Designing a minibinder against an SMI1/KNR4 family protein

The binder covers a surface of helix, strand and loop on an SMI1/KNR4 family protein from Gammaproteobacteria, where hydrophobic patches lie among acidic side chains. All structures here are computed, as is every verdict on whether binding improves; nothing is measured.

Target: MRSFKSPEDLKSFPSDHPAKPLLTELVNGLTTFEGYDPDADGWVVLIDEGDIDKPLIDLWDDWTLLDVPWEGVMKVDGFYEVIFLANNQFGIVFVVPIQPWLPPHYRSALEEHLDP

Starting binder: SILVTEYARIAARLEERFKRQVERVLKQDLSKEEKKNKAFDLFKETFREIVKELHRFMRLVDSEADKRALIDIFRATVFSMFAYYKKVAKAL

Here is the predicted structure of the unmutated complex.
Amino acid sequence: MRSFKSPEDLKSFPSDHPAKPLLTELVNGLTTFEGYDPDADGWVVLIDEGDIDKPLIDLWDDWTLLDVPWEGVMKVDGFYEVIFLANNQFGIVFVVPIQPWLPPHYRSALEEHLDP
Amino acid sequence: SILVTEYARIAARLEERFKRQVERVLKQDLSKEEKKNKAFDLFKETFREIVKELHRFMRLVDSEADKRALIDIFRATVFSMFAYYKKVAKAL
């Protein structure tokens, strides 16, 4: 998985990657805050096939994406956008590709948040 | 569209309600840390309402342009609310 905490992090990310437009939009939105600090305000994480059942390294050593309390879920341009709001410390936006490798129980949970 | 305008009005009212609720918390006889925690809880509660309304309107609109507009309103609203929270938390 890859964290995007500044526009600098976007520069090294491939320009032809399908997630680049959404990541750019989210990072630019977050970094418009005066005095932006990713550790206090939040950052963006791209979830990859290799990450889906692994601990979220930058959050908690033993948490997977399913262990995160999802405050909001959206479907945008072939991605789920999953928003976690930590206890007044920071917010994290997970970008999850809508791909066949996404396990059915992840897809079902995400779609249930979209369809009340 | 009329639906996009309606969502914008709902989001704006929820943001204003959030700000008023935070102002009431600031007047309570509570510690600085208790005020920060309550204000963030109010942000999360209002965030959930704004998301719930977003999902409702996303199902009603029929164009990709309107769907994009709804998302833009959502982002602007929640960023504005979080910026307000940051200002309050810093001032405590």
């Amino acid at each position: 998985m890859r964290s995007f905490k500044s526009p600098e992090d976007l520069k090294s990310f491939p320009s032809d990657h399908p997630a680049k437009p959404l990541l750019t939009e989210l990072v630019n939105g977050l970094t418009t805050f005066e005095g932006y600090d990713p550790d206090a305000d939040g950052w963006v994480v791209l979830i990859d096939e290799g990450d889906i059942d692994k601990p979220l390294i930058d959050l908690w050593d033993d948490w997977t994406l399913l262990d995160v309390p999802w405050e909001g879920v959206m479907k945008v341009d072939g991605f789920y956008e999953v928003i976690f709001l930590a206890n007044n410390q920071f917010g994290i936006v997970f970008v999850v590709p809508i791909q066949p490798w996404l396990p059915p129980h992840y897809r079902s949970a995400l779609e249930e948040h979209l369809d009340p | 569209s009329i639906l996009v305008t309606e969502y914008a009005r709902i989001a704006a009212r929820l943001e204003e309600r959030f700000k008023r609720q935070v102002e009431r918390v600031l007047k309570q006889d509570l510690s600085k840390e208790e005020k920060k925690n309550k204000a963030f809880d109010l942000f999360k509660e209002t965030f959930r309402e704004i998301v719930k309304e977003l999902h409702r309107f996303m199902r009603l609109v029929d164009s990709e342009a309107d769907k994009r507009a709804l998302i833009d309103i959502f982002r602007a609203t929640v960023f504005s609310m979080f910026a307000y929270y940051k200002k309050v938390a810093k001032a405590l």

The starting binder is the first lead and meets the target with its second and third helices. Each mutant is made from the current lead and compared with it. Substitutions are always in the binder.

What do E33S, R59H, F79H and K86A do together? The binder's Glu33 has no steady contact, Arg59 and Lys86 pair with target Asp115 and Asp41, and Phe79 rests on target Gly29, Leu30 and Phe33. The set is predicted to be very harmful, leaving no reliable pose. Losing two salt bridges while making a hydrophobic contact polar may explain it.

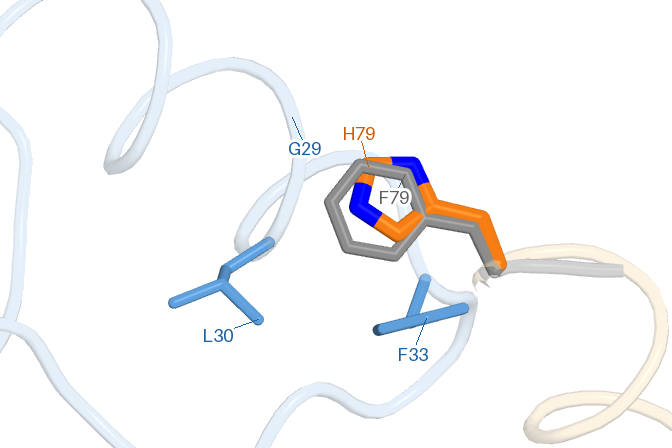
F79H overlaid on the lead's pose near target Gly29, Leu30 and Phe33, with the old side chain gray, the new orange and the target blue. Throughout, dashed lines are the polar contacts of just the one model drawn; the discussion ignores those that don't recur across predictions.

How do F79L and F82Y fare? Beside Phe79, the binder's Phe82 lies against target Phe33 and Asp41. The pair is predicted to be harmless, and the lead stays. Tyr82 adds hydrogen bonds to target Asp41 and the Phe90 backbone, while Leu79 trades its old partners for Phe90. Gain and loss may cancel.

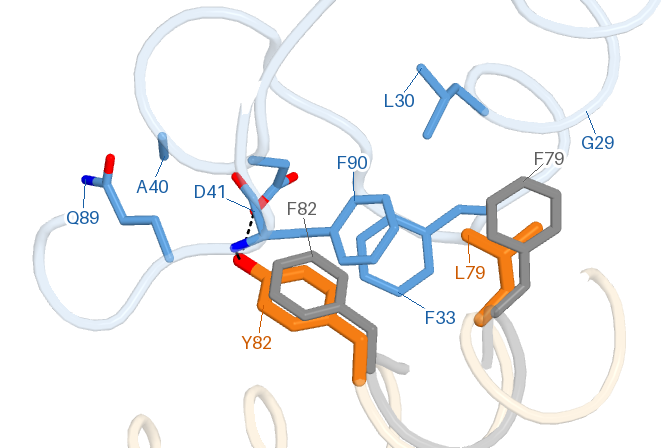
F82Y and F79L with target Gly29, Phe33, Asp41 and Phe90.

What if F82Y comes with K36L, V51I and F79W? Besides the two phenylalanines, this replaces Lys36, which grazes target Asn88, and Val51, which sits on target Gly72. The mutant is predicted to stabilize the complex and becomes the current lead. Trp79 spans target Gly29, Phe33 and Phe90, Tyr82 hydrogen-bonds to Asp41, and the other two keep their partners. The larger aromatics plausibly fill this patch better, though neither is tested alone.

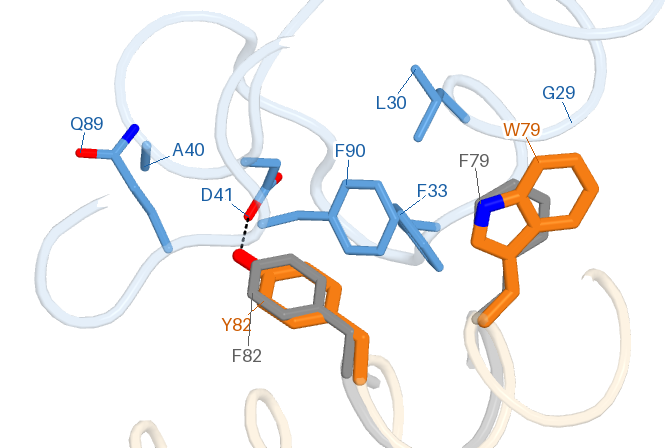
F82Y and F79W with target Gly29, Phe33, Asp41 and Phe90.

What follows from L36Y and W79I, given Leu36's faint contact with target Asn88 and Trp79's broad one? They are predicted to destabilize the complex. Tyr36 settles on Asn88, but Ile79 misses target Phe90, suggesting that the ring's reach matters.

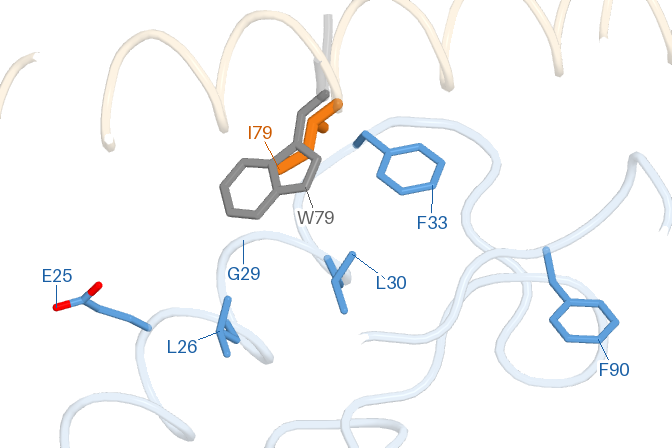
W79I with target Gly29, Phe33 and Phe90.

What about F43Y, I51L, D72N and Y82I? The binder's Phe43 touches target Leu85 and Phe90, Ile51 covers Gly72, Asp72 has no steady partner, and Tyr82 bonds to Asp41. Great harm is predicted. Ile82 loses Asp41, Tyr43 leaves Leu85 and bonds to the Phe90 backbone, and binder Asn37 loses its bond to target Asn88. Together these losses probably outweigh the new bond.

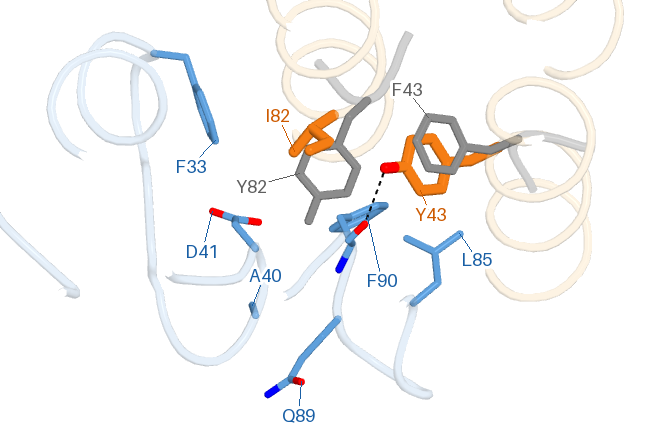
Y82I and F43Y with target Phe33, Asp41, Leu85 and Phe90.

How does the complex respond to Y82F and Y85N, which remove the hydroxyl bonded to target Asp41 and a ring lying on target Asn88? The pair is predicted to be harmful. Phe82 keeps the packing without the hydrogen bond, and Asn85 makes no lasting contact. Either loss could be responsible.

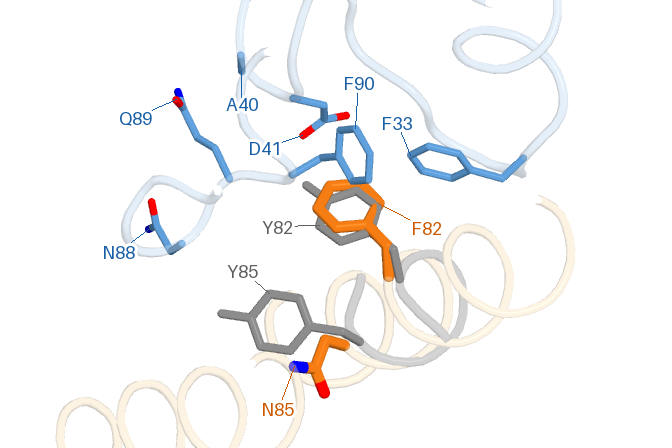
Y82F and Y85N with target Phe33, Asp41, Asn88 and Phe90.

What happens with I51Q, R68L, R75M and Y82H? Besides Ile51 on target Gly72 and Tyr82 on Asp41, these replace Arg68, paired with target Glu25 and Asp77, and Arg75, paired with Glu25 and Glu81. The complex is predicted to be severely destabilized, and its pose is uncertain. Leaving that acidic cluster without partners is one likely cause.

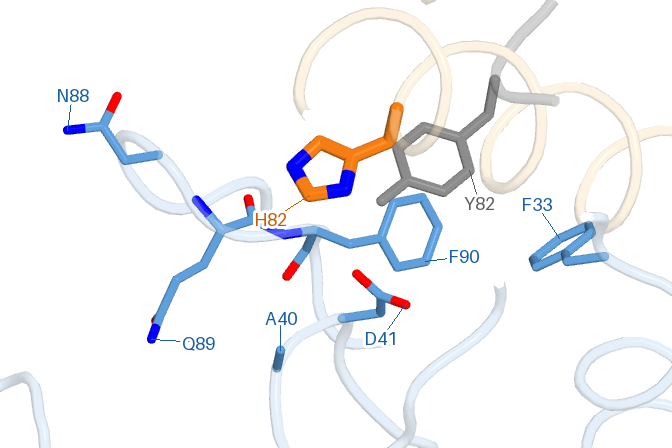
Y82H with target Phe33, Asp41 and Phe90.

Where do F40Y and F47V lead? The binder's Phe40 lies on target Asn88 and Gln89, and Phe47 spans target Glu71, Ile83 and Leu85. The prediction is a harmful change. Tyr40 shifts from Gln89 to Leu85, and Val47 retains only Leu85, probably being too short to replace the ring.

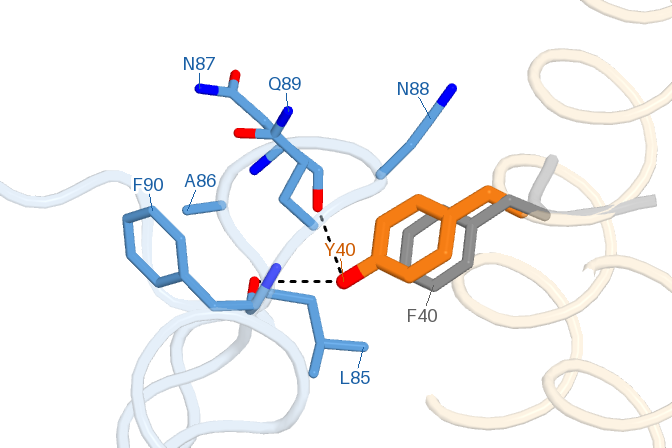
F40Y with target Leu85, Asn88 and Gln89.

What is the effect of L36F, R68Y, D72E and A83V? Leu36 and Ala83 only brush target Asn88 and Phe33, Asp72 is unpartnered, and Arg68 bridges target Glu25 and Asp77. The mutant is predicted to be strongly destabilizing, and no dependable pose emerges. Tyrosine cannot replace the arginine's charge, which may contribute.

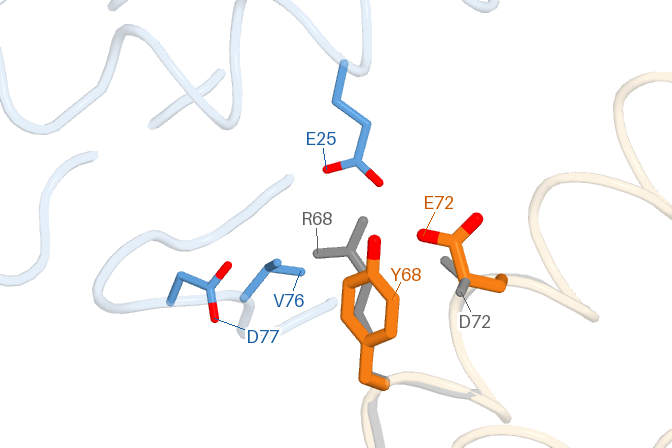
R68Y and D72E overlaid on the lead's pose near target Glu25, Val76 and Asp77.

How about R48L and R68N, replacing the arginines paired with target Glu71 and with Glu25 and Asp77? These are predicted to do major harm. Leu48 hardly reaches Glu71 and Asn68 has no steady contact. Binder Lys44 takes over the Glu71 salt bridge, apparently without making up the loss.

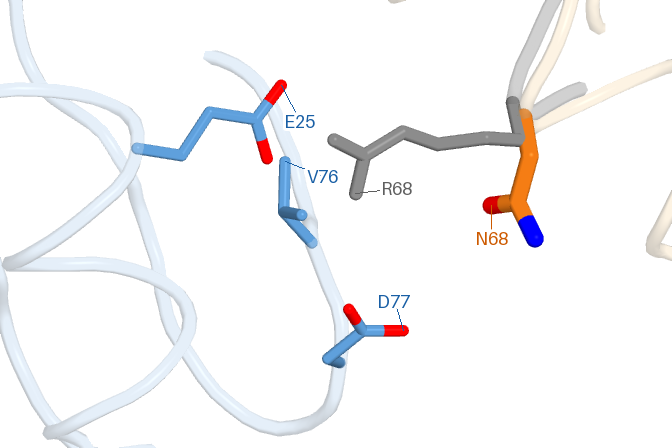
R68N with target Glu25, Val76 and Asp77.

What comes of L36F and I51L, at the contacts with target Asn88 and Gly72? Binding is predicted to be essentially unchanged, and the lead stays. Phe36 still only grazes Asn88, and Leu51 adds target Met74, while binder Phe74 and Tyr85 each lose a contact. Both positions seem to allow some hydrophobic variety.

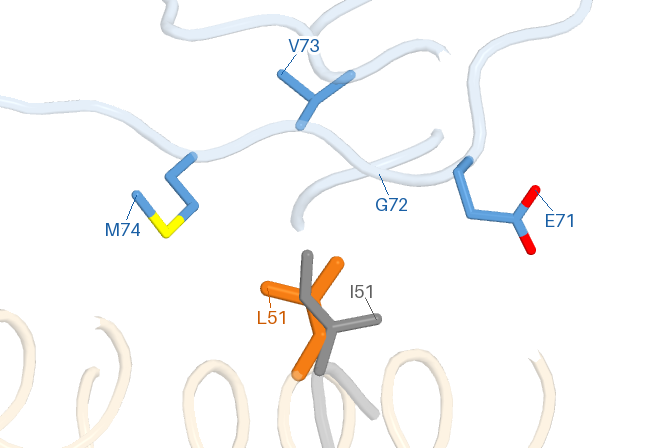
I51L with target Gly72 and Met74.

What results from F40M, F47Y, F74Q and Y82F? The old rings touch target Asn88 and Gln89 (Phe40), Glu71, Ile83 and Leu85 (Phe47), Met74 and Ile83 (Phe74), and the Asp41 patch (Tyr82). A large destabilization is predicted. Tyr47 keeps its partners, but Met40 loses Gln89, Gln74 loses Ile83, and Phe82 loses Gln89 and the hydrogen bond. The damage is probably cumulative.

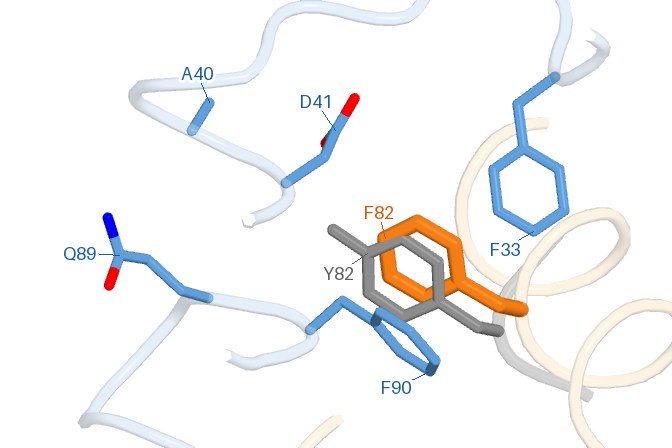
Y82F with target Phe33, Asp41, Gln89 and Phe90.

What do T5S and D72P do, when neither Thr5 nor Asp72 steadily touches the target? They are predicted to be helpful, and this mutant becomes the current lead. Neither new residue makes steady contact, but binder Arg68 now lies against target Val76, and Arg75 and Trp79 against Leu26. The cause is unclear; proline may adjust the third helix, or removing a negative charge near target Glu25 may help.

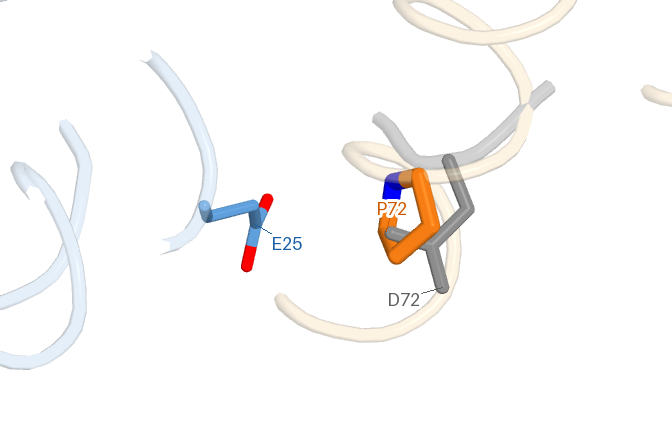
D72P with target Glu25.

How do N37D, F40L, K44Y and R75E play out? Asn37 hydrogen-bonds to target Asn88, Phe40 lies on Asn88 and Gln89, Lys44 skims Glu71 and Leu85, and Arg75 pairs with Glu25 and Glu81. The set is predicted to be highly harmful, with no trustworthy pose. Repulsion between binder Glu75 and those two glutamates is a plausible contributor.

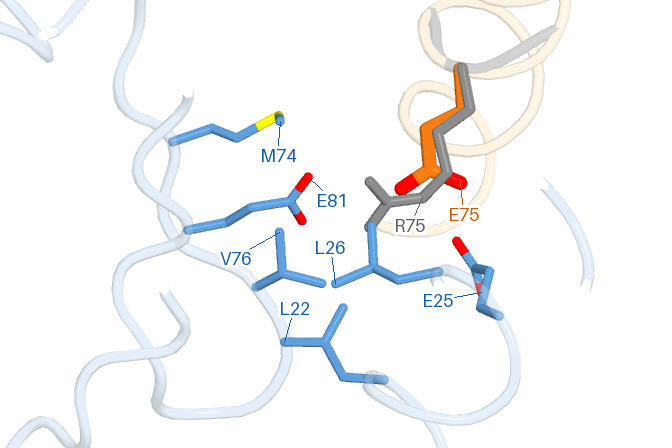
R75E overlaid on the lead's pose near target Glu25, Leu26 and Glu81.

What of R48K, R59P, P72V and R75L? Pro72 has no steady contact, while the arginines pair, in order, with target Glu71, Asp115, and Glu25 and Glu81. Predicted stability falls sharply, and the binder cannot be placed reliably. Two positive charges vanish, and proline may also disturb the second helix.

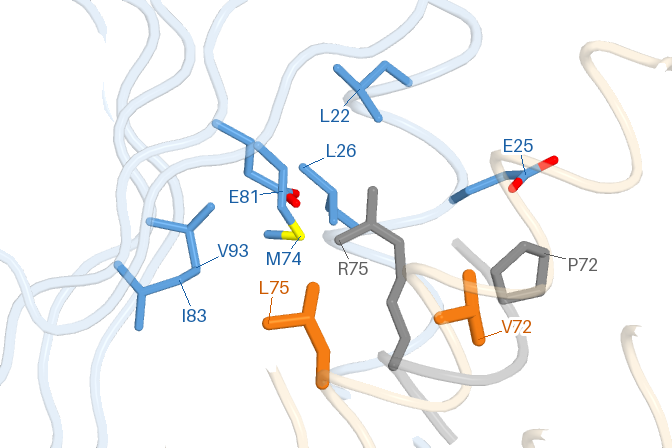
R75L and P72V with target Glu25, Leu26 and Glu81.

What happens under F47S and R68E, which replace the ring on target Glu71, Ile83 and Leu85 and the arginine bridging Glu25 and Asp77? Severe harm is predicted, with no credible pose. Serine probably leaves hydrophobic surface uncovered, while glutamate would face like charges.

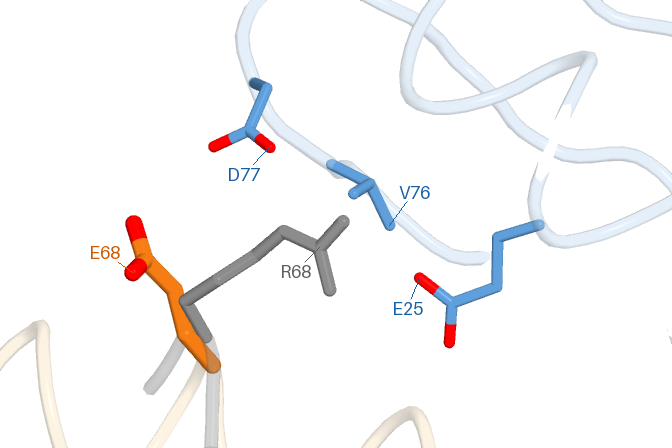
R68E with target Glu25, Val76 and Asp77.

How does the lead take F40Y, F47L, R48K and V78L? Phe40 touches target Asn88 and Gln89, Phe47 spans Glu71, Ile83 and Leu85, Arg48 pairs with Glu71, and Val78 grazes Phe90. The mutant is predicted to destabilize the complex greatly. Tyr40 bonds to the Gln89 backbone and Leu78 rests on Phe90, but Leu47 keeps only Leu85 and Lys48 loses the salt bridge. The losses around target Glu71 and Ile83 seem to dominate.

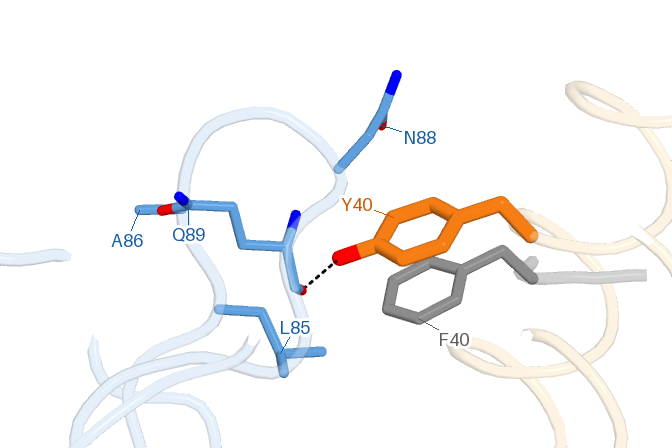
F40Y with target Leu85, Asn88 and Gln89.

The best design carries T5S, K36L, V51I, D72P, F79W and F82Y. It has a confidently modelled interface and is predicted to bind far better than the starting binder.

Its sequence: SILVSEYARIAARLEERFKRQVERVLKQDLSKEEKLNKAFDLFKETFREIIKELHRFMRLVDSEADKRALIPIFRATVWSMYAYYKKVAKAL

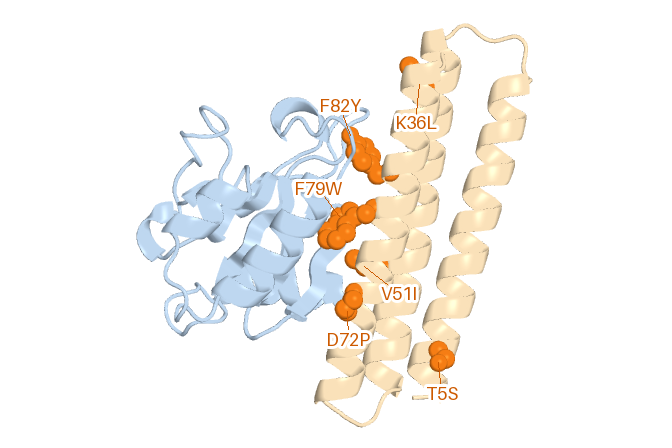
The final complex, with the target pale blue, the binder pale orange and side chains that differ from the start as orange spheres.

What does this target want? Although substitutions were only tested in groups, the predictions favor large aromatics on the binder: tryptophan at 79 over target Leu26, Gly29, Leu30, Phe33 and Phe90, tyrosine at 82 bonding to Asp41, and phenylalanine at 47 over Ile83 and Leu85. Rings at 40, 43, 74 and 85 and an aliphatic residue at 51 extend the packing.

They also favor positive charge facing the target's acids, with Arg68 and Arg75 at Glu25, Asp77 and Glu81, Arg48 at Glu71, Arg59 at Asp115 and Lys86 at Asp41. Position 72 accepts proline, and 36 has some latitude. The changes to avoid, by these predictions, are neutralizing or reversing those charges, shrinking the ring at 47 or 79, and dropping the hydroxyl at 82.